Side-chain swaps in a minibinder against a PA2169 family protein

A phenylalanine stood out on the helical surface of the target, a PA2169 family four-helix-bundle protein from Catalimonadaceae. Its ring belonged to a site that combined leucines and a methionine with a stretch of acidic residues. The starting binder had 94 residues, and each trial applied a few swaps to the best design so far, called the incumbent. Every structure and binding outcome described here was computed rather than measured.

Target sequence: METNKQAIKILNELLKKNYDAIRGYYEAAENVRSSLLASFLEQNAEIRQGYAEEIMDEVYALNGEPVESTSLASNLHRAWINLKTAIVNDKEEAVLEECIRGEKAALDDYEKALMNESLPITTMELLEEQRDQIAATLDELRSMEEAVD

Starting binder: MSDDDDDDDDDRERRRRRRERRERRRALVPKNRNVAIGVVAFLRFAKASEDGDDEEAREELREAFAAYGPDNDVFRPEFREFLRERRRRRRRRR

Predicted structure:
Amino acid sequence: METNKQAIKILNELLKKNYDAIRGYYEAAENVRSSLLASFLEQNAEIRQGYAEEIMDEVYALNGEPVESTSLASNLHRAWINLKTAIVNDKEEAVLEECIRGEKAALDDYEKALMNESLPITTMELLEEQRDQIAATLDELRSMEEAVD
Amino acid sequence: MSDDDDDDDDDRERRRRRRERRERRRALVPKNRNVAIGVVAFLRFAKASEDGDDEEAREELREAFAAYGPDNDVFRPEFREFLRERRRRRRRRR
Repeated sequence: METNKQAIKILNELLKKNYDAIRGYYEAAENVRSSLLASFLEQNAEIRQGYAEEIMDEVYALNGEPVESTSLASNLHRAWINLKTAIVNDKEEAVLEECIRGEKAALDDYEKALMNESLPITTMELLEEQRDQIAATLDELRSMEEAVD
Repeated sequence: MSDDDDDDDDDRERRRRRRERRERRRALVPKNRNVAIGVVAFLRFAKASEDGDDEEAREELREAFAAYGPDNDVFRPEFREFLRERRRRRRRRR
């Protein structure tokens, strides 16, 4: 069915971006001084791993094939392009700013996906839940950035 | 119990694994939110302490303890290190 084919394409694009976020959060966690902040960033990577797994499940349920993470591992460049610079400066504020940029891009990507009116209801509900969690994470990161200033 | 070879058992196992993954991930989100509250409170505590705002520092420290609990394995060592570093700075007298 055409709606399934388009939903699979949208899900796989979001899956790629979740793989990028997983790597971004783990790398950020390795490069902050605060163990509390590192723990939070690692848990964000775990949450993003969960989103990726839920997206893969939805792709399978729609009779599609999820994209693999291996060839996409190189793409920290798209959403998390300044993370290397933030890490070199060894400033937690700069790392948090890059995480905020990543989450803002993710929120925008999810909002655009949800504009597709032909998504199956199961896909729509999944992405709405993940979008709401991404928005909450963005608010948390903003609060942390303000606190380190 | 061993799985049968028919399609019903395969479908049942796939639905179970999917449900288990979802439950695990949903349980993780509330824990991460508590960590986030604790991180913000501790960072604010540290800033208020450096600024000499004792009332704000005390309030934020209480919030950090409420979010983490007194026995949190990540919070407790970092709090001790912060206090140790603050004592060193005060002894230098510069």

Trial 1. The swaps R22→H and E78→I brought a predicted loss in complex formation. In the binder's first helix, R22 had rested against target E54, while E78 in its third helix had hydrogen-bonded to target S34 and the S35 backbone. The variant could not be placed reliably on the target, so its contacts were unknown, but an isoleucine side chain cannot supply those hydrogen bonds.

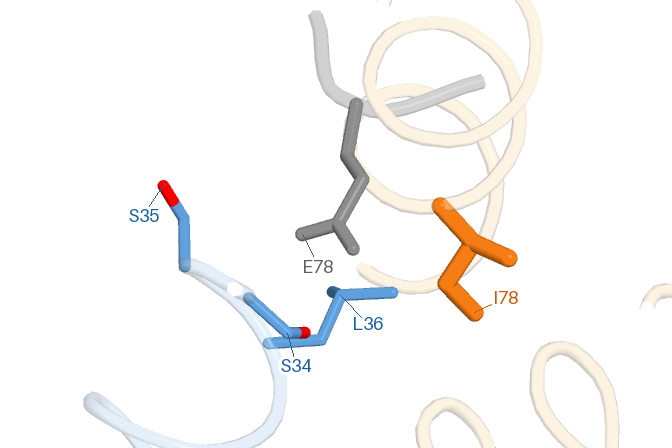
E78→I overlaid on the earlier pose, with the old side chain gray, the new one orange, and target S34, S35 and L36 blue. In every panel, a dashed line is a polar contact in that particular model; the text counts only contacts that most of the models share.

Trial 2. With R25→K and Y68→V in place, predicted binding was weaker than for the incumbent. Binder R25 had formed salt bridges with target E53 and E54 and a hydrogen bond to the G50 backbone. In the binder's second helix, Y68 had touched target L36. No dependable pose emerged. Lysine kept the charge but perhaps lacked arginine's spread of hydrogen-bond donors, and valine offered less reach than tyrosine.

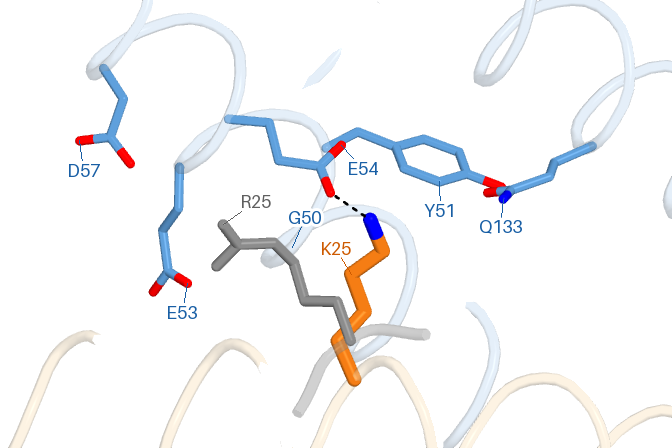
R25→K near target G50, E53 and E54.

Trial 3. Consider V35→F, V40→Y and E78→Y. Relative to the incumbent, computed affinity was sharply lowered. On the binder's first helix, V35 had met target F40, and V40 had met target S143 and M144. Aromatic rings may have crowded these positions, while replacing binder E78 put its hydrogen bonds at risk. The modelled complex was too uncertain to separate these possibilities.

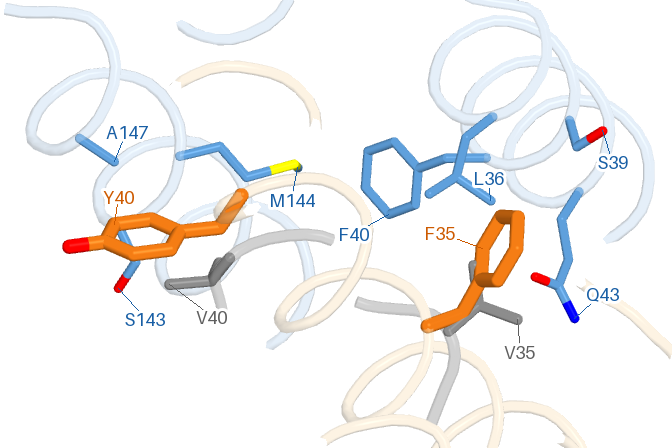
V40→Y and V35→F with target F40, S143 and M144.

Trial 4. For L28→M and V40→P, the predicted consequence was a large loss in binding. Binder L28 had only grazed target I47, whereas V40 had sat against target S143 and M144. Proline lacks the backbone hydrogen that a helix needs and may have distorted this segment, although there was no trustworthy pose to confirm it.

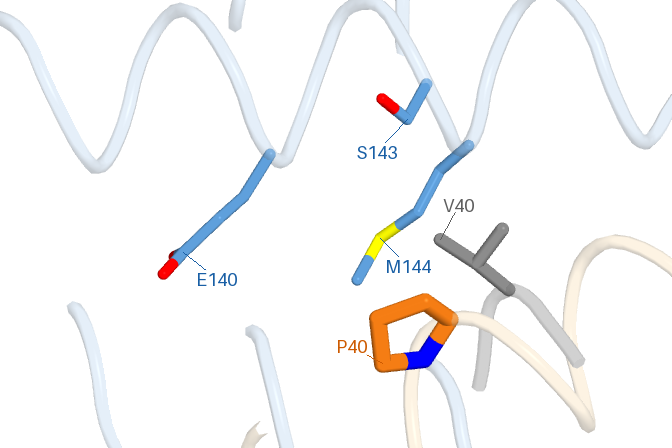
V40→P overlaid on the earlier pose, beside target E140, S143 and M144.

Trial 5. With R25→K, N32→F and A36→Q in place, modelled binding was far weaker, and the binder's position was unresolved. Its N32 had lain against target F40, Q43 and I47 and hydrogen-bonded to N44. One turn along, binder A36 had fitted against target F40 and E140. Enlarging both may have held the helices apart, on top of any cost from replacing the arginine.

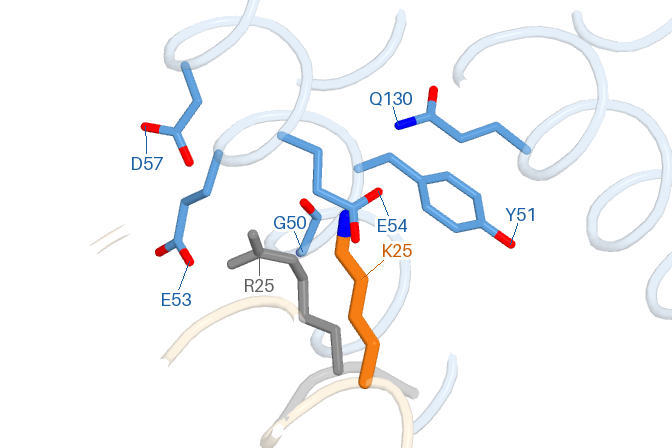
R25→K overlaid on the earlier pose, near target E53, E54 and D57.

Trial 6. Consider N32→L, A36→H and E78→Q. Predicted affinity was lowered relative to the incumbent. Leucine could not reproduce the hydrogen bond to target N44, histidine needed more room than alanine beside target F40, and glutamine removed a charge near target S34. Any of these might have mattered, but the new contacts could not be established.

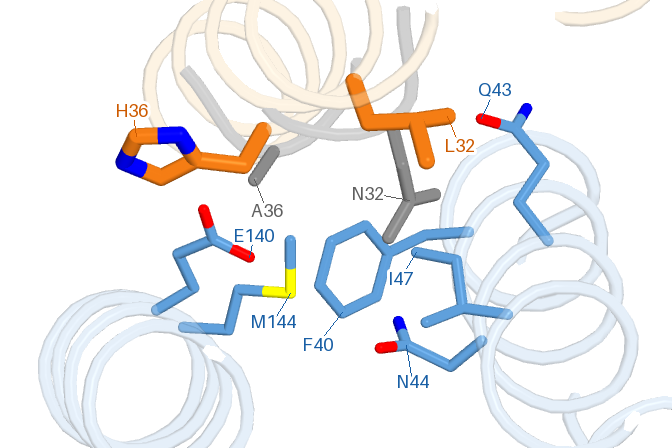
N32→L and A36→H around target F40, N44 and E140.

Trial 7. Pairing A36→E with F75→W gave a large computed loss in complex formation. Binder A36 had adjoined target E140, so glutamate plausibly added charge repulsion as well as bulk. In the third helix, binder F75 had leaned on target L36, where a larger ring might have fitted poorly. The prediction settled on no clear arrangement.

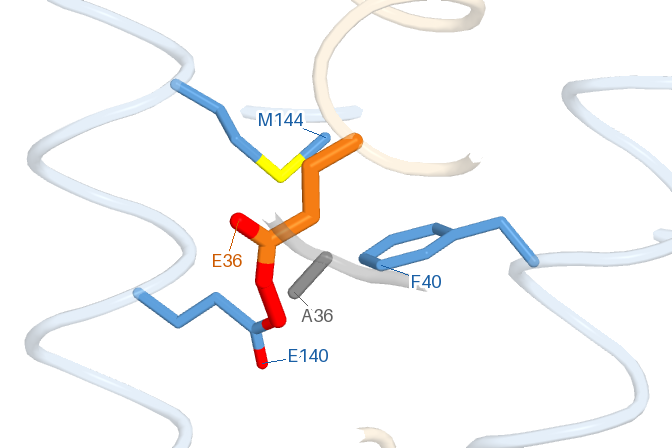
A36→E beside target F40, E140 and M144.

Trial 8. With R18→K, R21→H and R25→D in place, binding was predicted to be much weaker. These binder arginines had lined one face of the first helix, opposite target E53, E54 and D57. No reliable pose remained, but a mostly neutral histidine and a negative aspartate would be expected to erode the attraction to that acidic stretch.

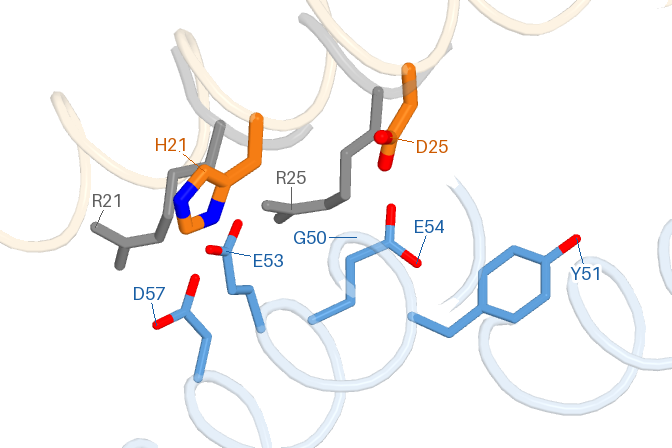
R25→D and R21→H opposite target E53, E54 and D57.

Trial 9. Consider R25→T and R33→L. Computed affinity fell far below the incumbent's, leaving the placement in doubt. Threonine, short and neutral, could not replace the salt bridges from binder R25 to target E53 and E54. Binder R33 had only brushed target E140, which made the first swap the likelier cause without proving it.

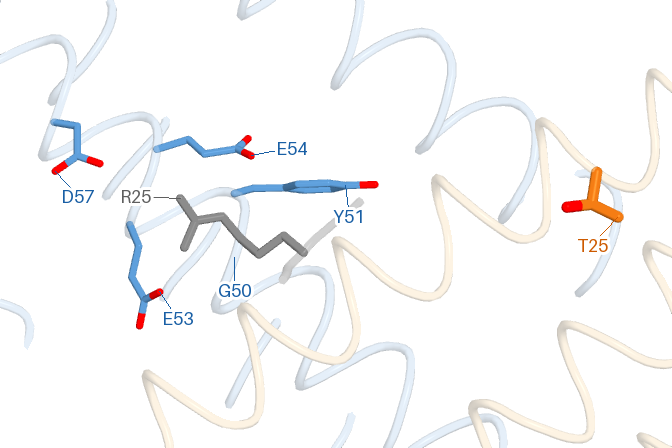
R25→T overlaid on the earlier pose, near target G50, E53 and E54.

Trial 10. The predicted consequence of R21→H and A36→Y was a large loss in binding. Binder R21 had formed a salt bridge with target D57, which histidine was unlikely to preserve. Tyrosine put a whole ring where a methyl group had met target F40 and E140. Without a credible pose, crowding remained an inference.

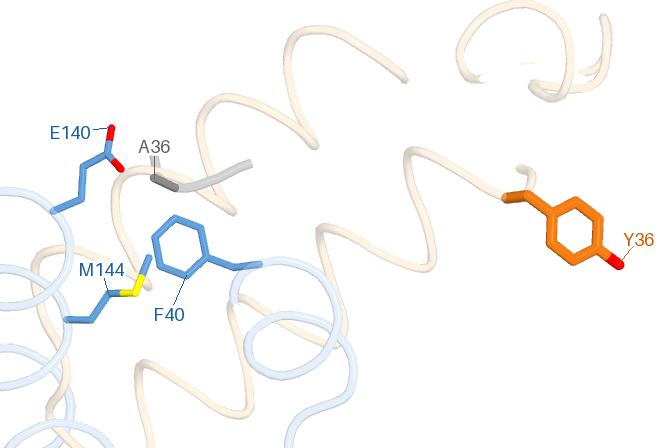
A36→Y overlaid on the earlier pose, beside target F40, E140 and M144.

Trial 11. With R33→K and V39→N in place, modelled binding was far weaker than for the incumbent. Lysine kept the binder's positive charge near target E140. Binder V39 had nestled against target L36 and M144, greasy side chains that would poorly repay an asparagine for shedding its water. That seemed the greater disruption, though the new interface was undetermined.

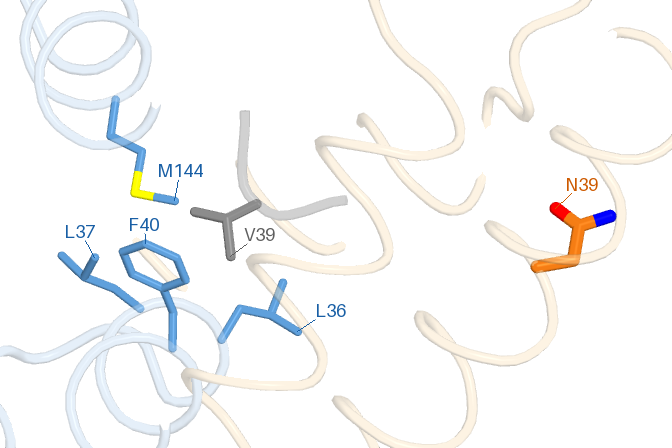
V39→N overlaid on the earlier pose, among target L36, L37, F40 and M144.

Trial 12. Consider L43→W and N72→D. Relative to the incumbent, predicted affinity was greatly raised. Binder L43 had contacted target M144, A147 and V148, and tryptophan kept these while reaching L37 and L96. Binder position 72, in a loop, made no steady contact before or after, so broader hydrophobic burial by the ring was the likelier explanation, though neither swap was tested alone. Elsewhere, binder V40 gained target A147 and binder V74 gained target S39, while binder E78 let go of target S34 and binder R25 stopped packing against target E54. Both swaps were carried forward.

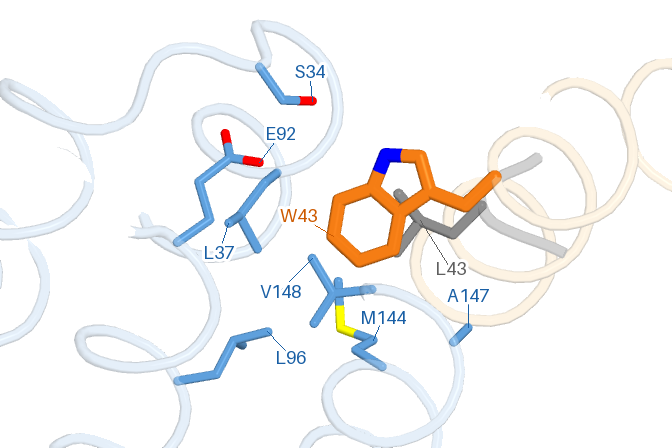
L43→W among target L37, L96, M144, A147 and V148.

Trial 13. Together, L28→M, N32→A and V74→E brought a large predicted loss in complex formation. Binder L28 had rested on target E46 and I47, but methionine only skimmed E46. Alanine gave up the hydrogen bond to target N44, and glutamate in the third helix lost valine's contacts with target S35, L36 and S39. The binder shifted, its R22 taking over target D57 from its R18 and R21. Loosening several points at once may have let it slide.

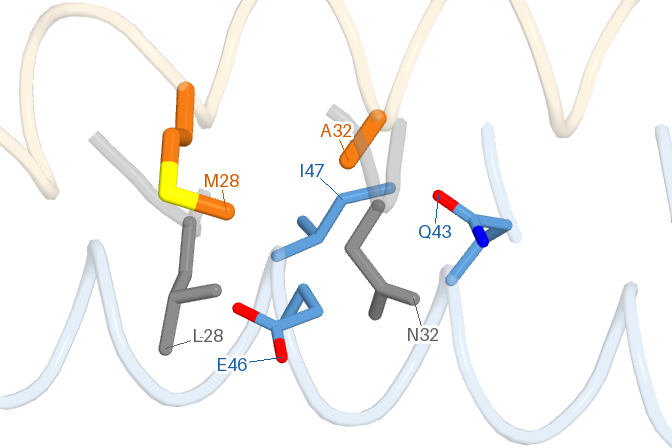
N32→A and L28→M near target Q43, E46 and I47, with the old binder overlaid on the new pose.

Trial 14. With R14→M, G69→V and V74→E in place, computed binding was much weaker. Binder positions 14 and 69 had no lasting target contact in either design. Binder E74 merely grazed target S39 and Q43, and binder Y68 left target L36, although binder V35 and E78 gained contacts nearby. Besides the lost packing at position 74, replacing a flexible glycine may have strained the loop next to Y68.

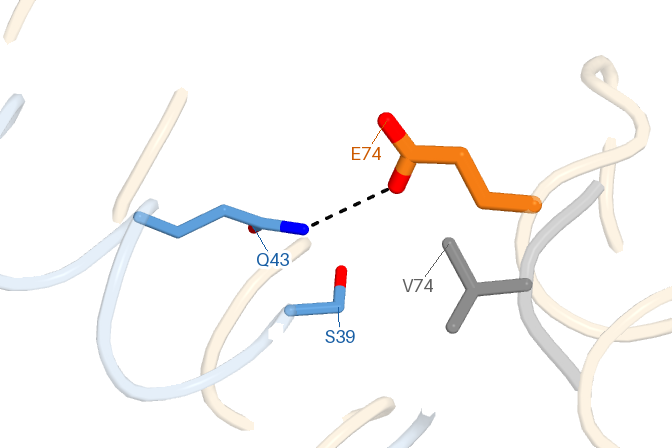
V74→E near target S39 and Q43, with the old binder overlaid on the new pose.

Trial 15. Consider L28→M, V74→E and P77→A. Modelled affinity was lowered relative to the incumbent. Methionine retained the contacts with target E46 and I47, and binder position 77 stayed off the interface. Binder E74 and E78 formed hydrogen bonds to target S39 and S35, respectively. These apparently did not make up for losing valine's nonpolar contact with target L36, though the other swaps may have contributed.

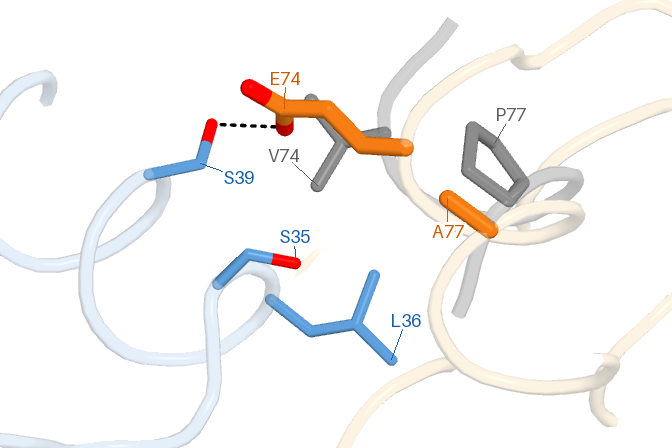
V74→E and P77→A with target S35, L36 and S39.

Trial 16. Together, N32→A, V35→T and F82→Y brought a predicted gain in complex formation. Threonine, similar in shape to valine, stayed against target F40 and added packing and a hydrogen bond to target Q43. Alanine again lost the bond to target N44 and kept only glancing contacts. Binder position 82, in the third helix, had no steady contact either way, and binder V74 lost target S39. The new hydrogen bond was a plausible source of the gain, but no swap was isolated. All three were carried forward.

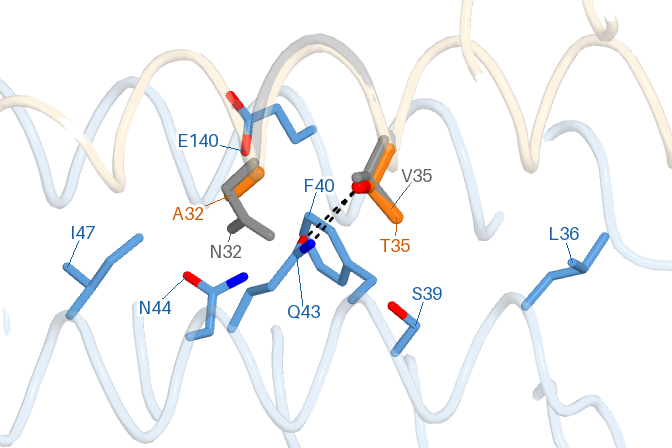
N32→A and V35→T beside target F40, Q43 and N44.

Trial 17. With W43→F and Y68→G in place, predicted binding was weaker than for the incumbent. Phenylalanine held target M144, A147 and V148 but fell short of L37 and L96. Glycine gave up target L36, as did binder F42, and binder R25 lost a hydrogen bond to target Q133. New contacts from binder T35, V39 and E78 seemingly could not offset trimming two large side chains.

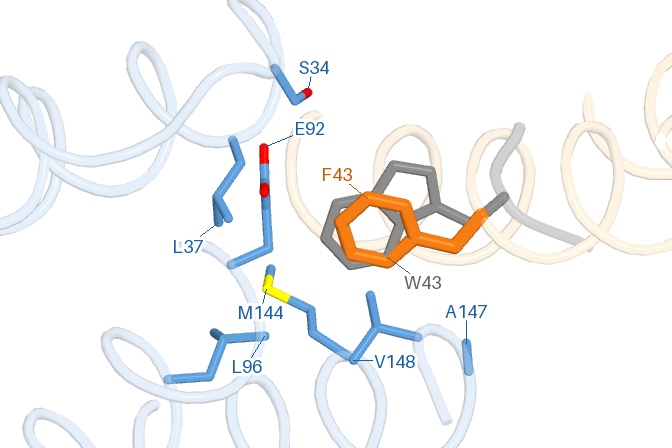
W43→F among target L37, L96, M144, A147 and V148.

Trial 18. Consider D6→P and V74→E. Computed affinity was lowered. Valine's packing against target S35 and L36 gave way to faint contact from glutamate, although binder T35 gained target S39 and binder E78 bonded to target S34. A charge probably suited the target's leucine poorly. Binder position 6 made no steady target contact, but proline could also have disturbed the start of the first helix.

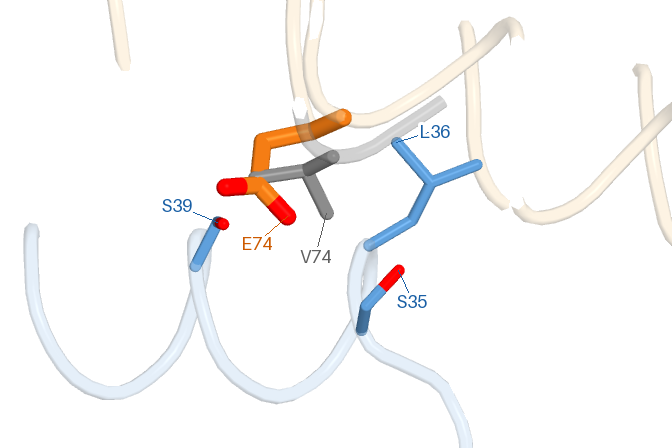
V74→E beside target S35, L36 and S39.

The best design overall came from trial 16. It carried N32→A, V35→T, L43→W, N72→D and F82→Y, had a confidently modelled interface, and was predicted to bind far better than the starting binder.

Final binder: MSDDDDDDDDDRERRRRRRERRERRRALVPKARNTAIGVVAFWRFAKASEDGDDEEAREELREAFAAYGPDDDVFRPEFREYLRERRRRRRRRR

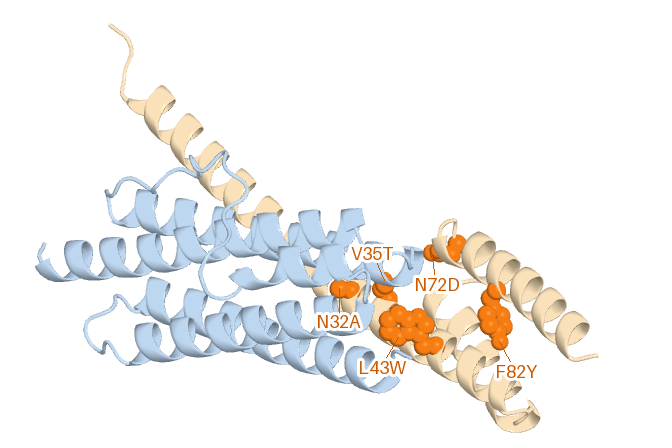
The final complex, with the target pale blue, the binder pale orange and the changed side chains as orange spheres.

The predictions favored a long binder helix that matched the target's changing chemistry along its length. At the hydrophobic end, they favored tryptophan at binder position 43, reaching target L37 and L96 where leucine and phenylalanine did not, with compact valines at 39 and 40 against target M144. Around target F40, they favored a small alanine at binder position 36 and a threonine at 35 that could also bond to target Q43, while the asparagine at 32 was dispensable in that setting. At the acidic end, binder R21, R22, R25 and R26 supplied salt bridges to target E54, D57 and E129. Binder F42, Y68, V74 and F75 provided nonpolar cover for target L36.

The predictions disfavored designs that enlarged binder A36, replaced R25, made V39 polar, put tyrosine or proline at 40, shortened Y68 or placed glutamate at 74. Because every trial combined swaps, each of these preferences remained an inference about its position.